Optimizing a nanobody against a Bacteroidota histone deacetylase

The target is a histone deacetylase from Bacteroidota; the sequence used may be a single domain of it: MDKSTDLVWYASYGSNISEERFLCYIKGGKPKGASKTYIGCTDPTLPSNIEEFYITSELYFAKSSSTWNNGGVGFLRNDFNKNAQTWGRMYLITKEQFVQVLQQEIGGKAVQIDFDRARTLDYVFAPGSWYSKIIYLGDHHGYPIFTFTHEKDLPETSPSPAYLSTIAAGIKECFPYSNREIAEYFIAKAGVKNSYNITNLMEILVALDETADR
The starting nanobody, with both chains numbered sequentially from their first residue: DVQLVESGGGLVQAGGSLRLSCAASGFTVSDYAMYWGRQAPGKGREWVSGILPKSDITAYASSVKGRFTISRDNAKNTLYLQMNNLKPEDTALYYCVKDNRNYILLKPYLDELDYWGQGTQVTVSS

The two are predicted to dock like this:
């Protein structure tokens, strides 16, 4: 099988916007500042391309993750519309790597993905898992773009400062946005405004800049 | 019934300026990512500039950055391209393009997009 013809774009809208973190899912390892070590993929070949982009479904926060201080983690609404804008980054990887990245996100649970079916309609590959439904966003340079979310919209929860900081670090790697623009992006997402305002979001973002300067 | 009608092209001397307009109908310009593309004689289509929906976030091809400015007037439902310090290499058919996909790129692969104007010719003489 020609591995180069089996490439897909894996799209992230959360902590894997950071390339440094995402590469731990590929090569194995522990992201800087994290306590969790990822096993990586059986094929550790780096992504053949990386691009930032925007998704026309809204990011919201739900569940309670022990990894993220019992705060909410990112999901996409199941509805797509022209008023939604979620900032993301996508990585051109093999279908096998995509499945293994997904398995690492759902606790190592084995999954099978029918990518041909996934191109024609969204489908639930792991009922009951936090990330259970694959979404086809379209093609880019002849390769399909896939991401995943929960099969239904979940009750909103507030994300932790650490989780928001991790997303923001990824955004700062690849988008030209100011701290104010990032704060306004976050405050607009469901789950955030119940626990945050622009002032404390700005404090998180300024603290992140001070760490990055070091 | 999406329609995109470009205007404002013409013959201009090198170093001159032009402002292209793209009058849109059948949709609201600010709701979608919008692009300018161009095609020089005998060449493929080239992305020139893009602007995000509901924002002033823009991007430009390296060959035009600093010289060209994309903007829109939401009241007139019109996209603009201000082109300054024009060069003979800028000679092309210029067209506006609308994105309608479930994702947005500031620099898309334009051939994947379905909604195009017919274009306006810009010719830059030395």
């Amino acid at each position: 099988m020609d591995k180069s013809t089996d490439l897909v774009w894996y799209a992230s809208y959360g902590s894997n916007i950071s390339e440094e973190r995402f590469l731990c899912y590929i090569k194995g390892g522990k992201p800087k500042g994290a306590s969790k070590t990822y096993i990586g993929c059986t094929d550790p070949t780096l992504p053949s391309n990386i691009e930032e982009f925007y998704i026309t479904s809204e990011l919201y926060f739900a569940k309670s993750s022990s990894t993220w201080n019992n705060g909410g983690v990112g999901f996409l609404r199941n509805d797509f519309n022209k008023n939604a804008q979620t900032w993301g980054r996508m990585y051109l990887i093999t279908k096998e790597q995509f499945v293994q990245v997904l398995q690492q996100e759902i606790g190592g649970k084995a999954v099978q993905i029918d990518f041909d079916r996934a191109r024609t309609l969204d489908y639930v590959f792991a009922p009951g898992s936090w990330y259970s439904k694959i979404i086809y966003l379209g093609d880019h340079h002849g390769y399909p773009i896939f991401t995943f979310t929960h099969e239904k919209d979940l009750p909103e929860t507030s994300p932790s400062p650490a989780y928001l900081s991790t997303i923001a670090a990824g955004i700062k790697e690849c988008f030209p946005y100011s701290n104010r623009e990032i704060a306004e992006y976050f405050i607009a997402k469901a789950g955030v405004k119940n626990s945050y305002n622009i002032t404390n979001l700005m404090e998180i973002l300024v603290a992140l800049d001070e760490t990055a300067d070091r | 019934d999406v329609q995109l009608v470009e205007s404002g092209g013409g013959l201009v001397q090198a170093g001159g300026s032009l402002r292209l307009s793209c009058a849109a109908s059948g949709f609201t310009v600010s709701d979608y990512a919008m692009y300018w593309g161009r095609q020089a004689p005998g060449k493929g289509r080239e992305w020139v500039s893009g602007i995000l929906p509901k924002s002033d976030i823009t991007a430009y091809a390296s060959s035009v950055k600093g010289r060209f400015t994309i903007s829109r007037d939401n009241a007139k439902n019109t996209l603009y391209l201000q082109m300054n310090n024009l060069k003979p290499e800028d000679t092309a058919l210029y067209y506006c393009v609308k994105d309608n996909r479930n994702y947005i790129l500031l620099k898309p692969y334009l051939d994947e997009l379905d909604y195009w104007g017919q274009g306006t010719q810009v010719t830059v003489s030395s």

The structures and the binding outcomes on this page are all computed from models, and none has been measured.

The first candidate carries the mutations D31I/Y109K, one in CDR1 and one in CDR3. The predicted outcome of D31I/Y109K for engagement of the target is a loss, so the starting design remains the running best. There, binder D31 rests against target K82, and binder Y109 lies against target H141. The variant's model is too uncertain to show what replaces those contacts. Isoleucine removes a negative charge that suits a lysine neighbor, which may contribute, but the two mutations are not separated here.

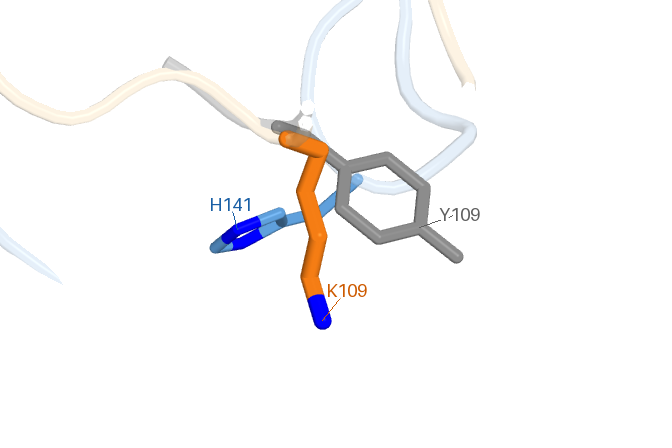
Close-up of Y109K, with the old side chain in gray, the new one in orange and target residue H141 in blue. The close-ups each come from a single predicted structure, whose polar contacts are dashed; a bond that most other predictions lack is treated as absent in the text.

The next candidate is L52T/N102F, pairing a CDR2 position with one in CDR3. Variant L52T/N102F behaves as a compromised binder in the predictions, and the starting design is kept. Binder L52 sits on target Y54, a greasy contact that the smaller, more polar threonine probably serves less well. Binder N102 hydrogen-bonds to target T56 through its backbone while its side chain touches F80. No reliable pose emerges for the variant, so the share of each mutation stays open.

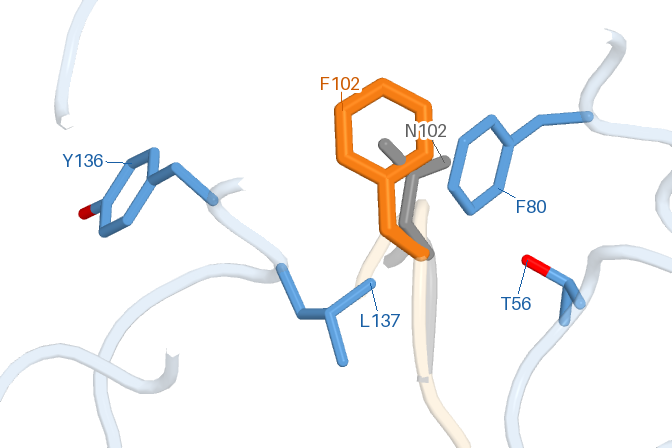
Close-up of N102F, with target residues T56, F80, Y136 and L137.

N102D/I104L changes two nearby CDR3 residues. Binding-wise, this variant is predicted to be impaired, and the running best does not change. In the starting design, binder I104 pairs with target Y54 backbone to backbone and also covers Y54 and T56 with its side chain, while N102 makes the T56 and F80 contacts already described. The model of the variant is not firm enough to say which of these survive. Aspartate and leucine are both close in size to what they replace, and the contacts offer no clear explanation.

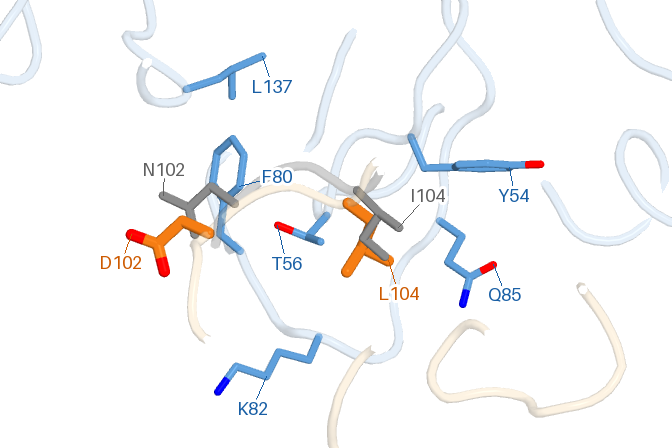
Close-up of N102D and I104L, with target residues Y54, T56, F80, K82, Q85 and L137.

N102K/I104M alters the same two CDR3 positions. It is predicted to be strongly favorable for binding, and both mutations are carried forward in a new running best. Binder K102 keeps the backbone hydrogen bonds to target T56 and the contact with F80, and adds L137. Binder M104 keeps its backbone pairing and side-chain contact with Y54 but no longer touches T56. Elsewhere, binder K54 gains a hydrogen bond to target N83, and binder Y103 now touches D139. A likely reason is the length of lysine, whose carbon chain can lie along F80 and L137. The gain belongs to the pair, since neither mutation is tested alone.

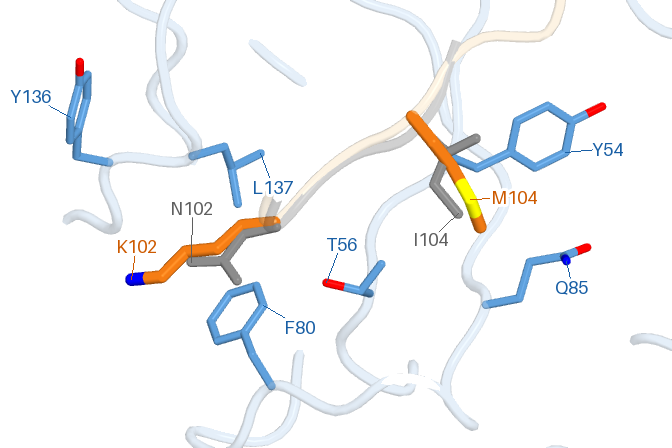
Close-up of N102K and I104M, with target residues Y54, T56, F80, Q85, Y136 and L137.

L105G strips the side chain from a position in the middle of CDR3. This binder is predicted to bind far more weakly than the running best, which stands. Binder L105 contacts target F53 and H140, and glycine has nothing to put in their place. The variant's own pose is unreliable, but the loss of a hydrophobic side chain facing an aromatic residue is a reasonable explanation, and here a single mutation carries the whole effect.

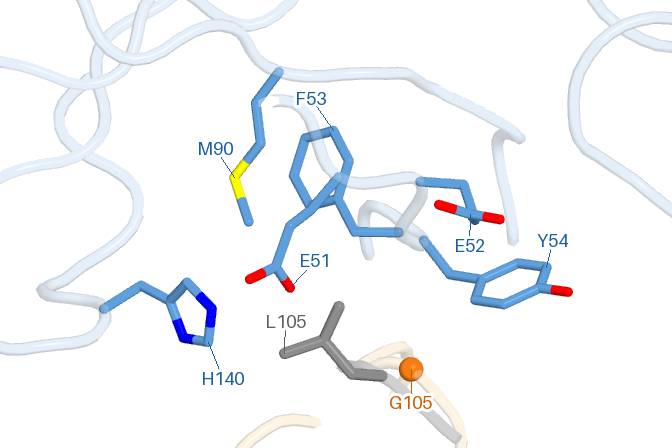
Close-up of L105G, with the variant laid onto the earlier design's pose and target residues E51, E52, F53, Y54, M90 and H140.

P53V is a single CDR2 mutation. On the matter of P53V, predicted binding suffers, and the running best keeps its proline. Binder P53 only grazes target Q85, whereas V53 forms a hydrogen bond to Q85 through its backbone. Binder L106 also gains contact with target Y54. Against this, binder L105 and E112 both come away from H140, and E112 loses its hydrogen bond to the backbone of G142. The local gain appears to cost more in CDR3 than it returns.

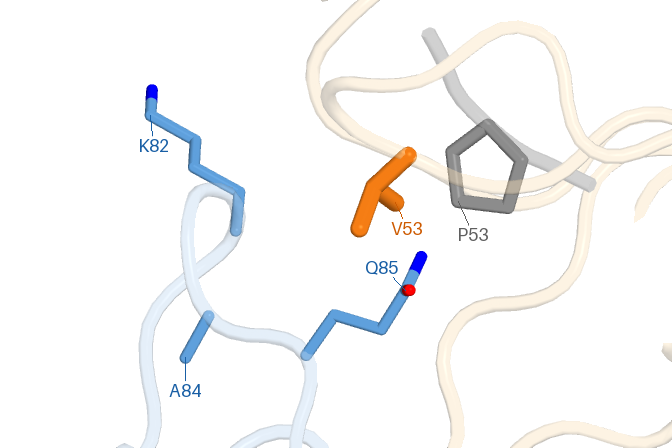
Close-up of P53V, with target residues K82, A84 and Q85.

K102Y/L106R places two new side chains in CDR3. The predicted outcome of K102Y/L106R for engagement of the target is a large loss, and K102 and L106 are retained. Binder K102 spans target F80 and L137, while L106 merely skirts Y54. The modeled pose cannot be trusted in detail. Tyrosine is bulkier and more rigid than lysine, and arginine brings a charge close to an aromatic residue, so either could be at fault.

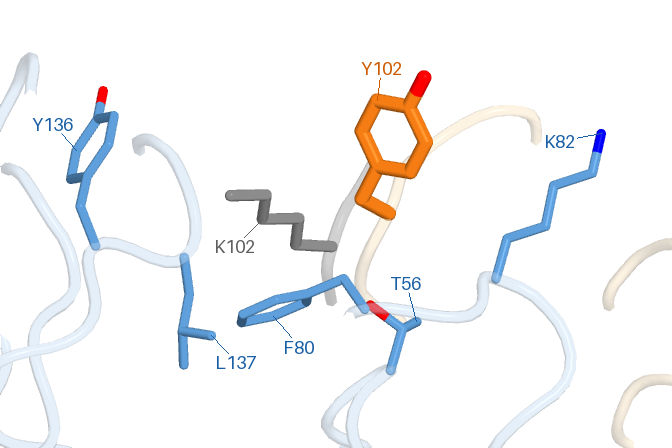
Close-up of K102Y, with target residues T56, F80, K82, Y136 and L137.

Y103L/L106Y in effect moves an aromatic residue along CDR3. Variant Y103L/L106Y behaves as a badly compromised binder in the predictions, and the running best is unchanged. Binder Y103 touches target F53, L137, G138, D139 and I145, and its side chain hydrogen-bonds to the backbone of D139. L103 still reaches F53, L137 and I145 but loses the rest. Y106 gains a backbone pairing with target E52 and touches E52 and Y54. Other parts of the binder shift too: D31 leaves K82, K54 loses its bond to N83, and I57 trades Y177 for Q85, while P53 and R101 pick up T56 and G138. Leucine has no polar group to replace the tyrosine hydroxyl, which probably matters, although L106Y may share the blame.

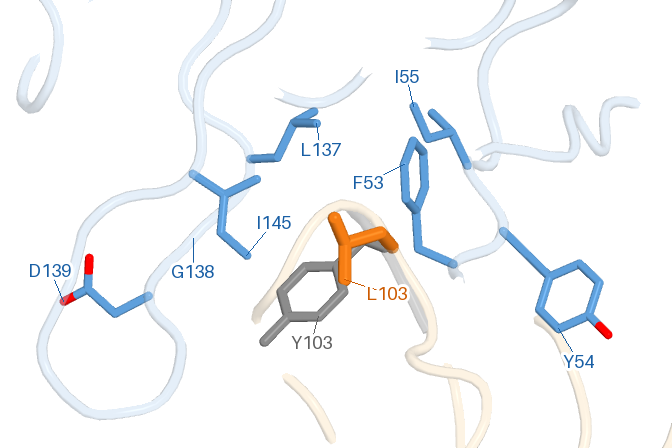
Close-up of Y103L, with target residues F53, Y54, I55, L137, G138, D139 and I145.

E112T acts near the end of CDR3. Binding-wise, the E112T variant is predicted to be severely impaired, so the glutamate stays. Binder E112 rests on target H140, and its side chain hydrogen-bonds to the backbone of H141 and G142. The variant gives no dependable pose. Threonine is shorter and uncharged, and it probably cannot span the same group of residues.

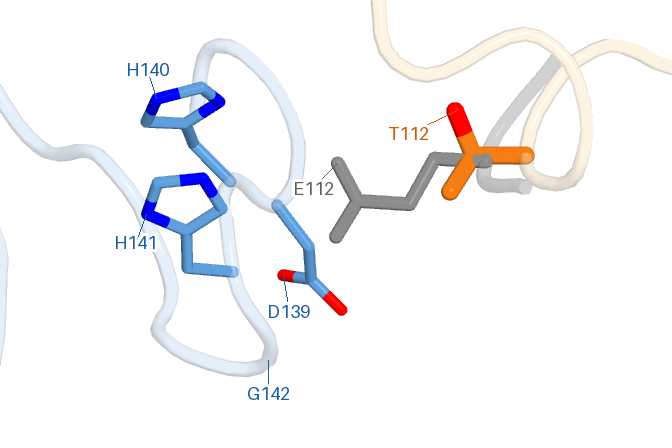
Close-up of E112T, with target residues D139, H140, H141 and G142.

R101T shortens a side chain near the start of CDR3. It is predicted to be highly unfavorable for binding, and the running best keeps R101. The size of the drop is surprising, because binder R101 makes only fleeting contact with target T56 and D139. Loss of a positive charge near the acidic D139 is one possible reason, but the modeled contacts do not really account for the result.

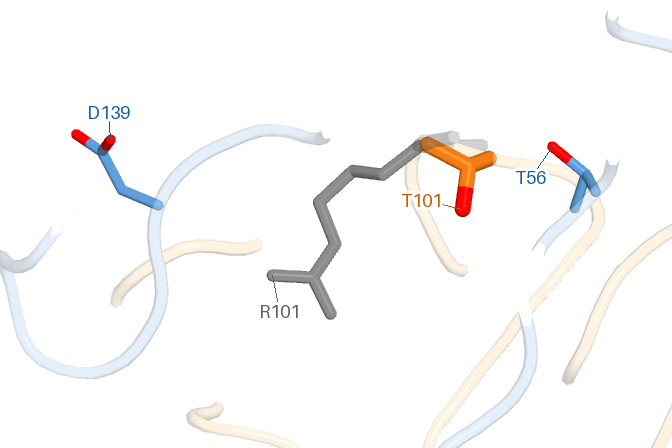
Close-up of R101T, with the variant laid onto the earlier design's pose and target residues T56 and D139.

E112K returns to the glutamate near the end of CDR3 and reverses its charge. This binder is predicted to bind far more weakly than the running best, which is left as it was. Lysine is long enough to reach the same region of the target, so length alone is unlikely to be what the position needs. The more probable problem is the lost negative charge, though the uncertain pose shows no replacement contacts.

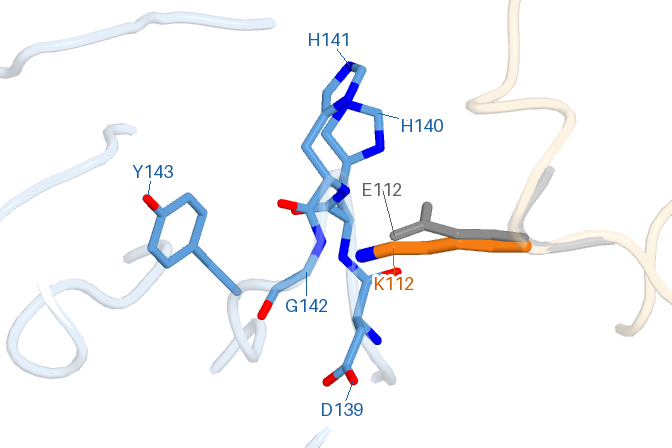
Close-up of E112K, with the variant laid onto the earlier design's pose and target residues D139, H140, H141, G142 and Y143.

M104L/E112D makes two conservative changes in CDR3. On the matter of M104L/E112D, predicted binding suffers heavily, and neither mutation is adopted. Binder L104 keeps its backbone pairing and contact with target Y54 and even adds T56. Binder D112 holds its hydrogen bond to the backbone of H141 but loses G142 and the contact with H140. Aspartate carries the same charge as glutamate on a shorter side chain, so reach is the likelier weakness, though M104L cannot be cleared.

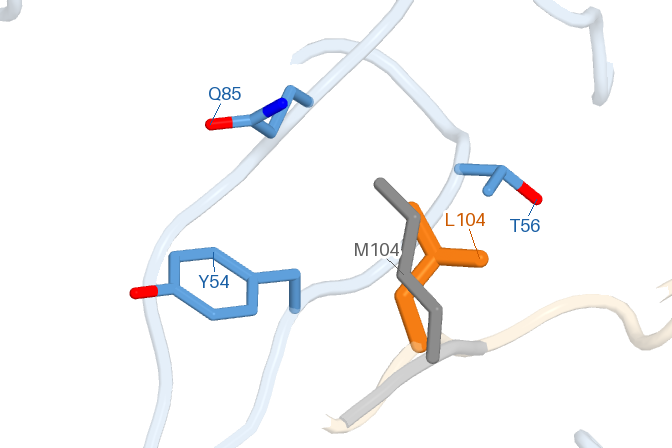
Close-up of M104L, with target residues Y54, T56 and Q85.

E112G removes the side chain at the same position altogether. The predicted outcome of E112G for engagement of the target is a large loss, and E112 remains in the running best. With glycine, the side-chain hydrogen bonds to the backbone of target H141 and G142 are no longer possible, nor is the side-chain contact with H140. That absence probably explains much of the drop, although the model does not settle on a clear pose.

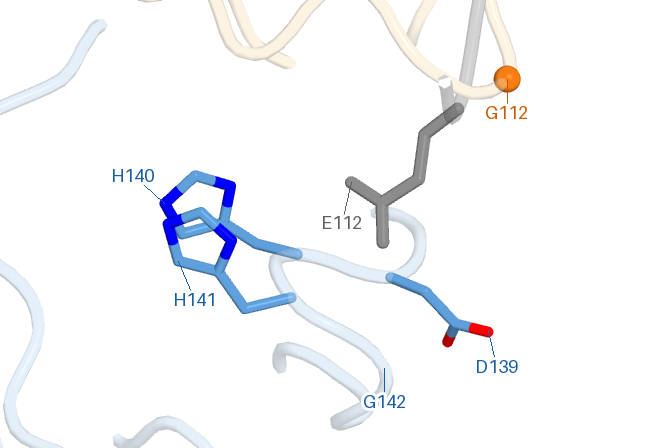
Close-up of E112G, with target residues D139, H140, H141 and G142.

L105M swaps one hydrophobic side chain for another in the middle of CDR3. Variant L105M behaves as a much improved binder in the predictions, and it joins N102K and I104M in a new running best. Binder L105 touches target F53 and H140; M105 keeps both and also reaches E51 and M90. Binder E112 gains a contact with D139 as well. The longer, flexible methionine probably fills more of this patch, and because the mutation stands alone, the gain can be credited to it.

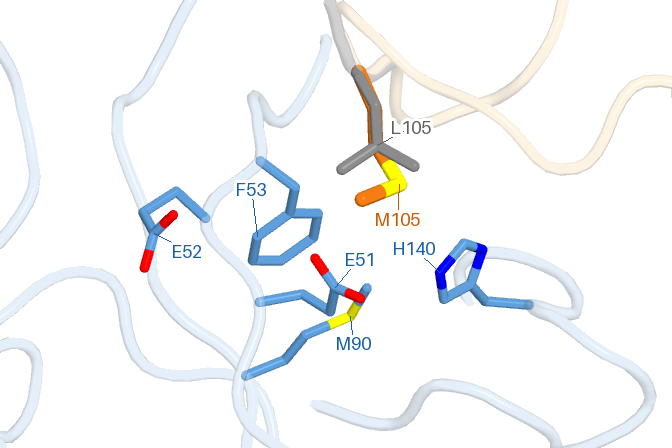
Close-up of L105M, with target residues E51, E52, F53, M90 and H140.

Y103H/E112R changes two polar contact points of CDR3 together. Binding-wise, this variant is predicted to be severely impaired, and the running best holds. Binder Y103 and E112 both hydrogen-bond through their side chains to the target's backbone, Y103 at D139 and E112 at H141 and G142. The variant has no trustworthy pose. Histidine is smaller than tyrosine, and arginine reverses the charge of glutamate, so both changes are plausible causes.

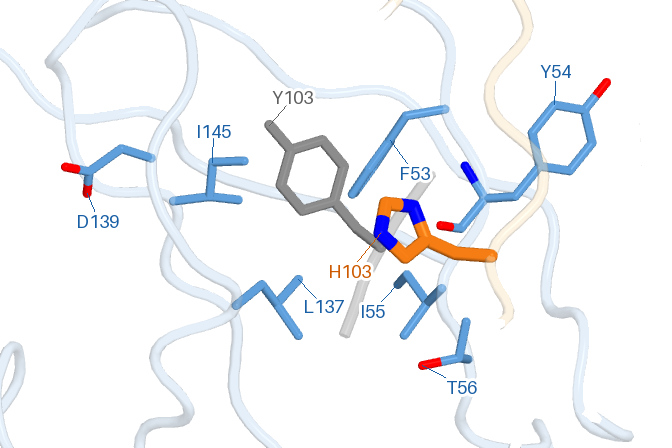
Close-up of Y103H, with the variant laid onto the earlier design's pose and target residues F53, Y54, I55, T56, L137, D139 and I145.

D31N alters CDR1 by a single mutation. It is predicted to be unfavorable for binding, and D31 is kept. Binder D31 sits against target K82, while N31 only skims K82 and N83. Asparagine is almost the same size as aspartate but has no charge, so the lost attraction to lysine is the natural inference.

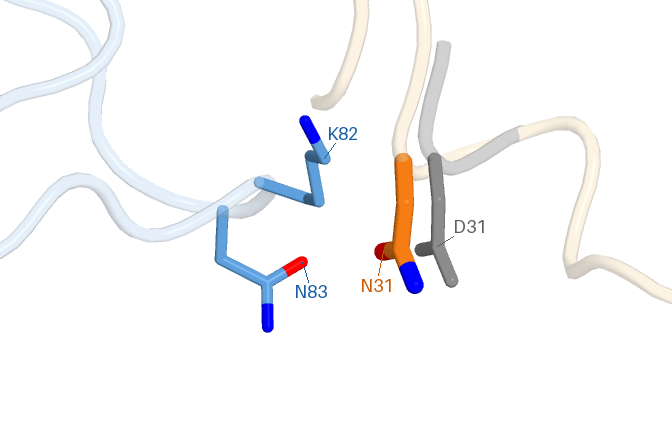
Close-up of D31N, with target residues K82 and N83.

K102F/M104I revisits two CDR3 positions that face target strands and a nearby loop. This binder is predicted to bind far more weakly than the running best, so K102 and M104 stay. Binder F102 retains every listed contact with target T56, F80 and L137. Binder I104 keeps Y54 and exchanges Q85 for T56. Farther away, binder K54 loses its hydrogen bond to N83, and E112 loses D139. These modest changes do not fully explain so large a drop, and the two mutations remain unseparated.

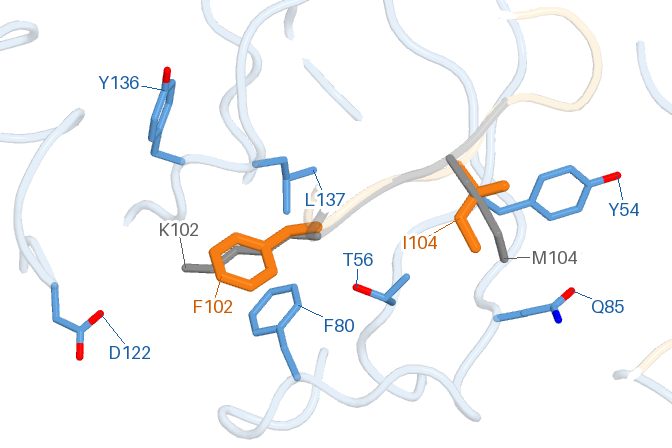
Close-up of K102F and M104I, with target residues Y54, T56, F80, Q85, D122, Y136 and L137.

The overall best design is therefore the starting nanobody with N102K/I104M/L105M, predicted to bind far more strongly than the start and modeled with a confident interface: DVQLVESGGGLVQAGGSLRLSCAASGFTVSDYAMYWGRQAPGKGREWVSGILPKSDITAYASSVKGRFTISRDNAKNTLYLQMNNLKPEDTALYYCVKDNRKYMMLKPYLDELDYWGQGTQVTVSS

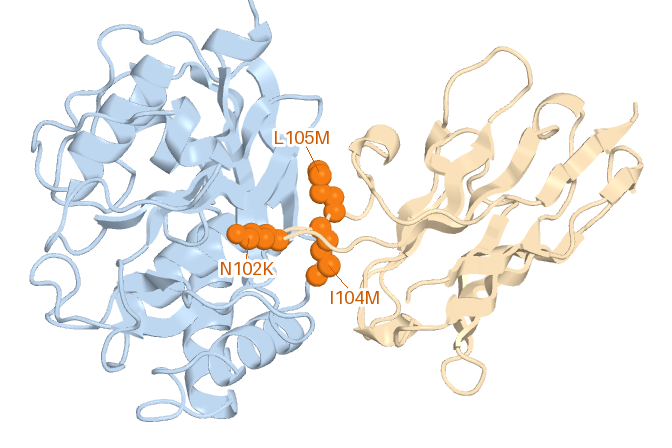
The whole final complex, with the target in pale blue, the binder in pale orange and the side chains that differ from the start shown as orange spheres.

What this target wants, as far as the predictions go, is a CDR3 that lies along its strands and fits closely. At binder position 105 they favor a long, flexible hydrophobic side chain against target F53, M90 and H140: methionine is preferred to leucine, and glycine is to be avoided. At 112 they favor glutamate, whose charge and reach both seem to matter beside H140, H141 and G142. Threonine, lysine and glycine each fail there alone, while aspartate and arginine fail only in company with other mutations.

Position 103 appears to need an aromatic side chain that can also hydrogen-bond to the backbone of D139. Leucine and histidine both do poorly there, but always alongside a second mutation. Lysine at 102 with methionine at 104 is the favored pair; phenylalanine, tyrosine or aspartate at 102, and leucine or isoleucine at 104, appear only in weaker combinations. Good contacts at these two positions are no guarantee, as K102F/M104I shows.

Outside the center of CDR3, the predictions favor a negative charge at 31 facing target K82, and arginine at 101 even though its contacts are slight. Proline at 53 is worth keeping, since a new hydrogen bond there comes with losses elsewhere. Leucine at 52 against Y54 and tyrosine at 109 against H141 look sensible to retain, but the evidence is weaker because each was changed only together with another residue.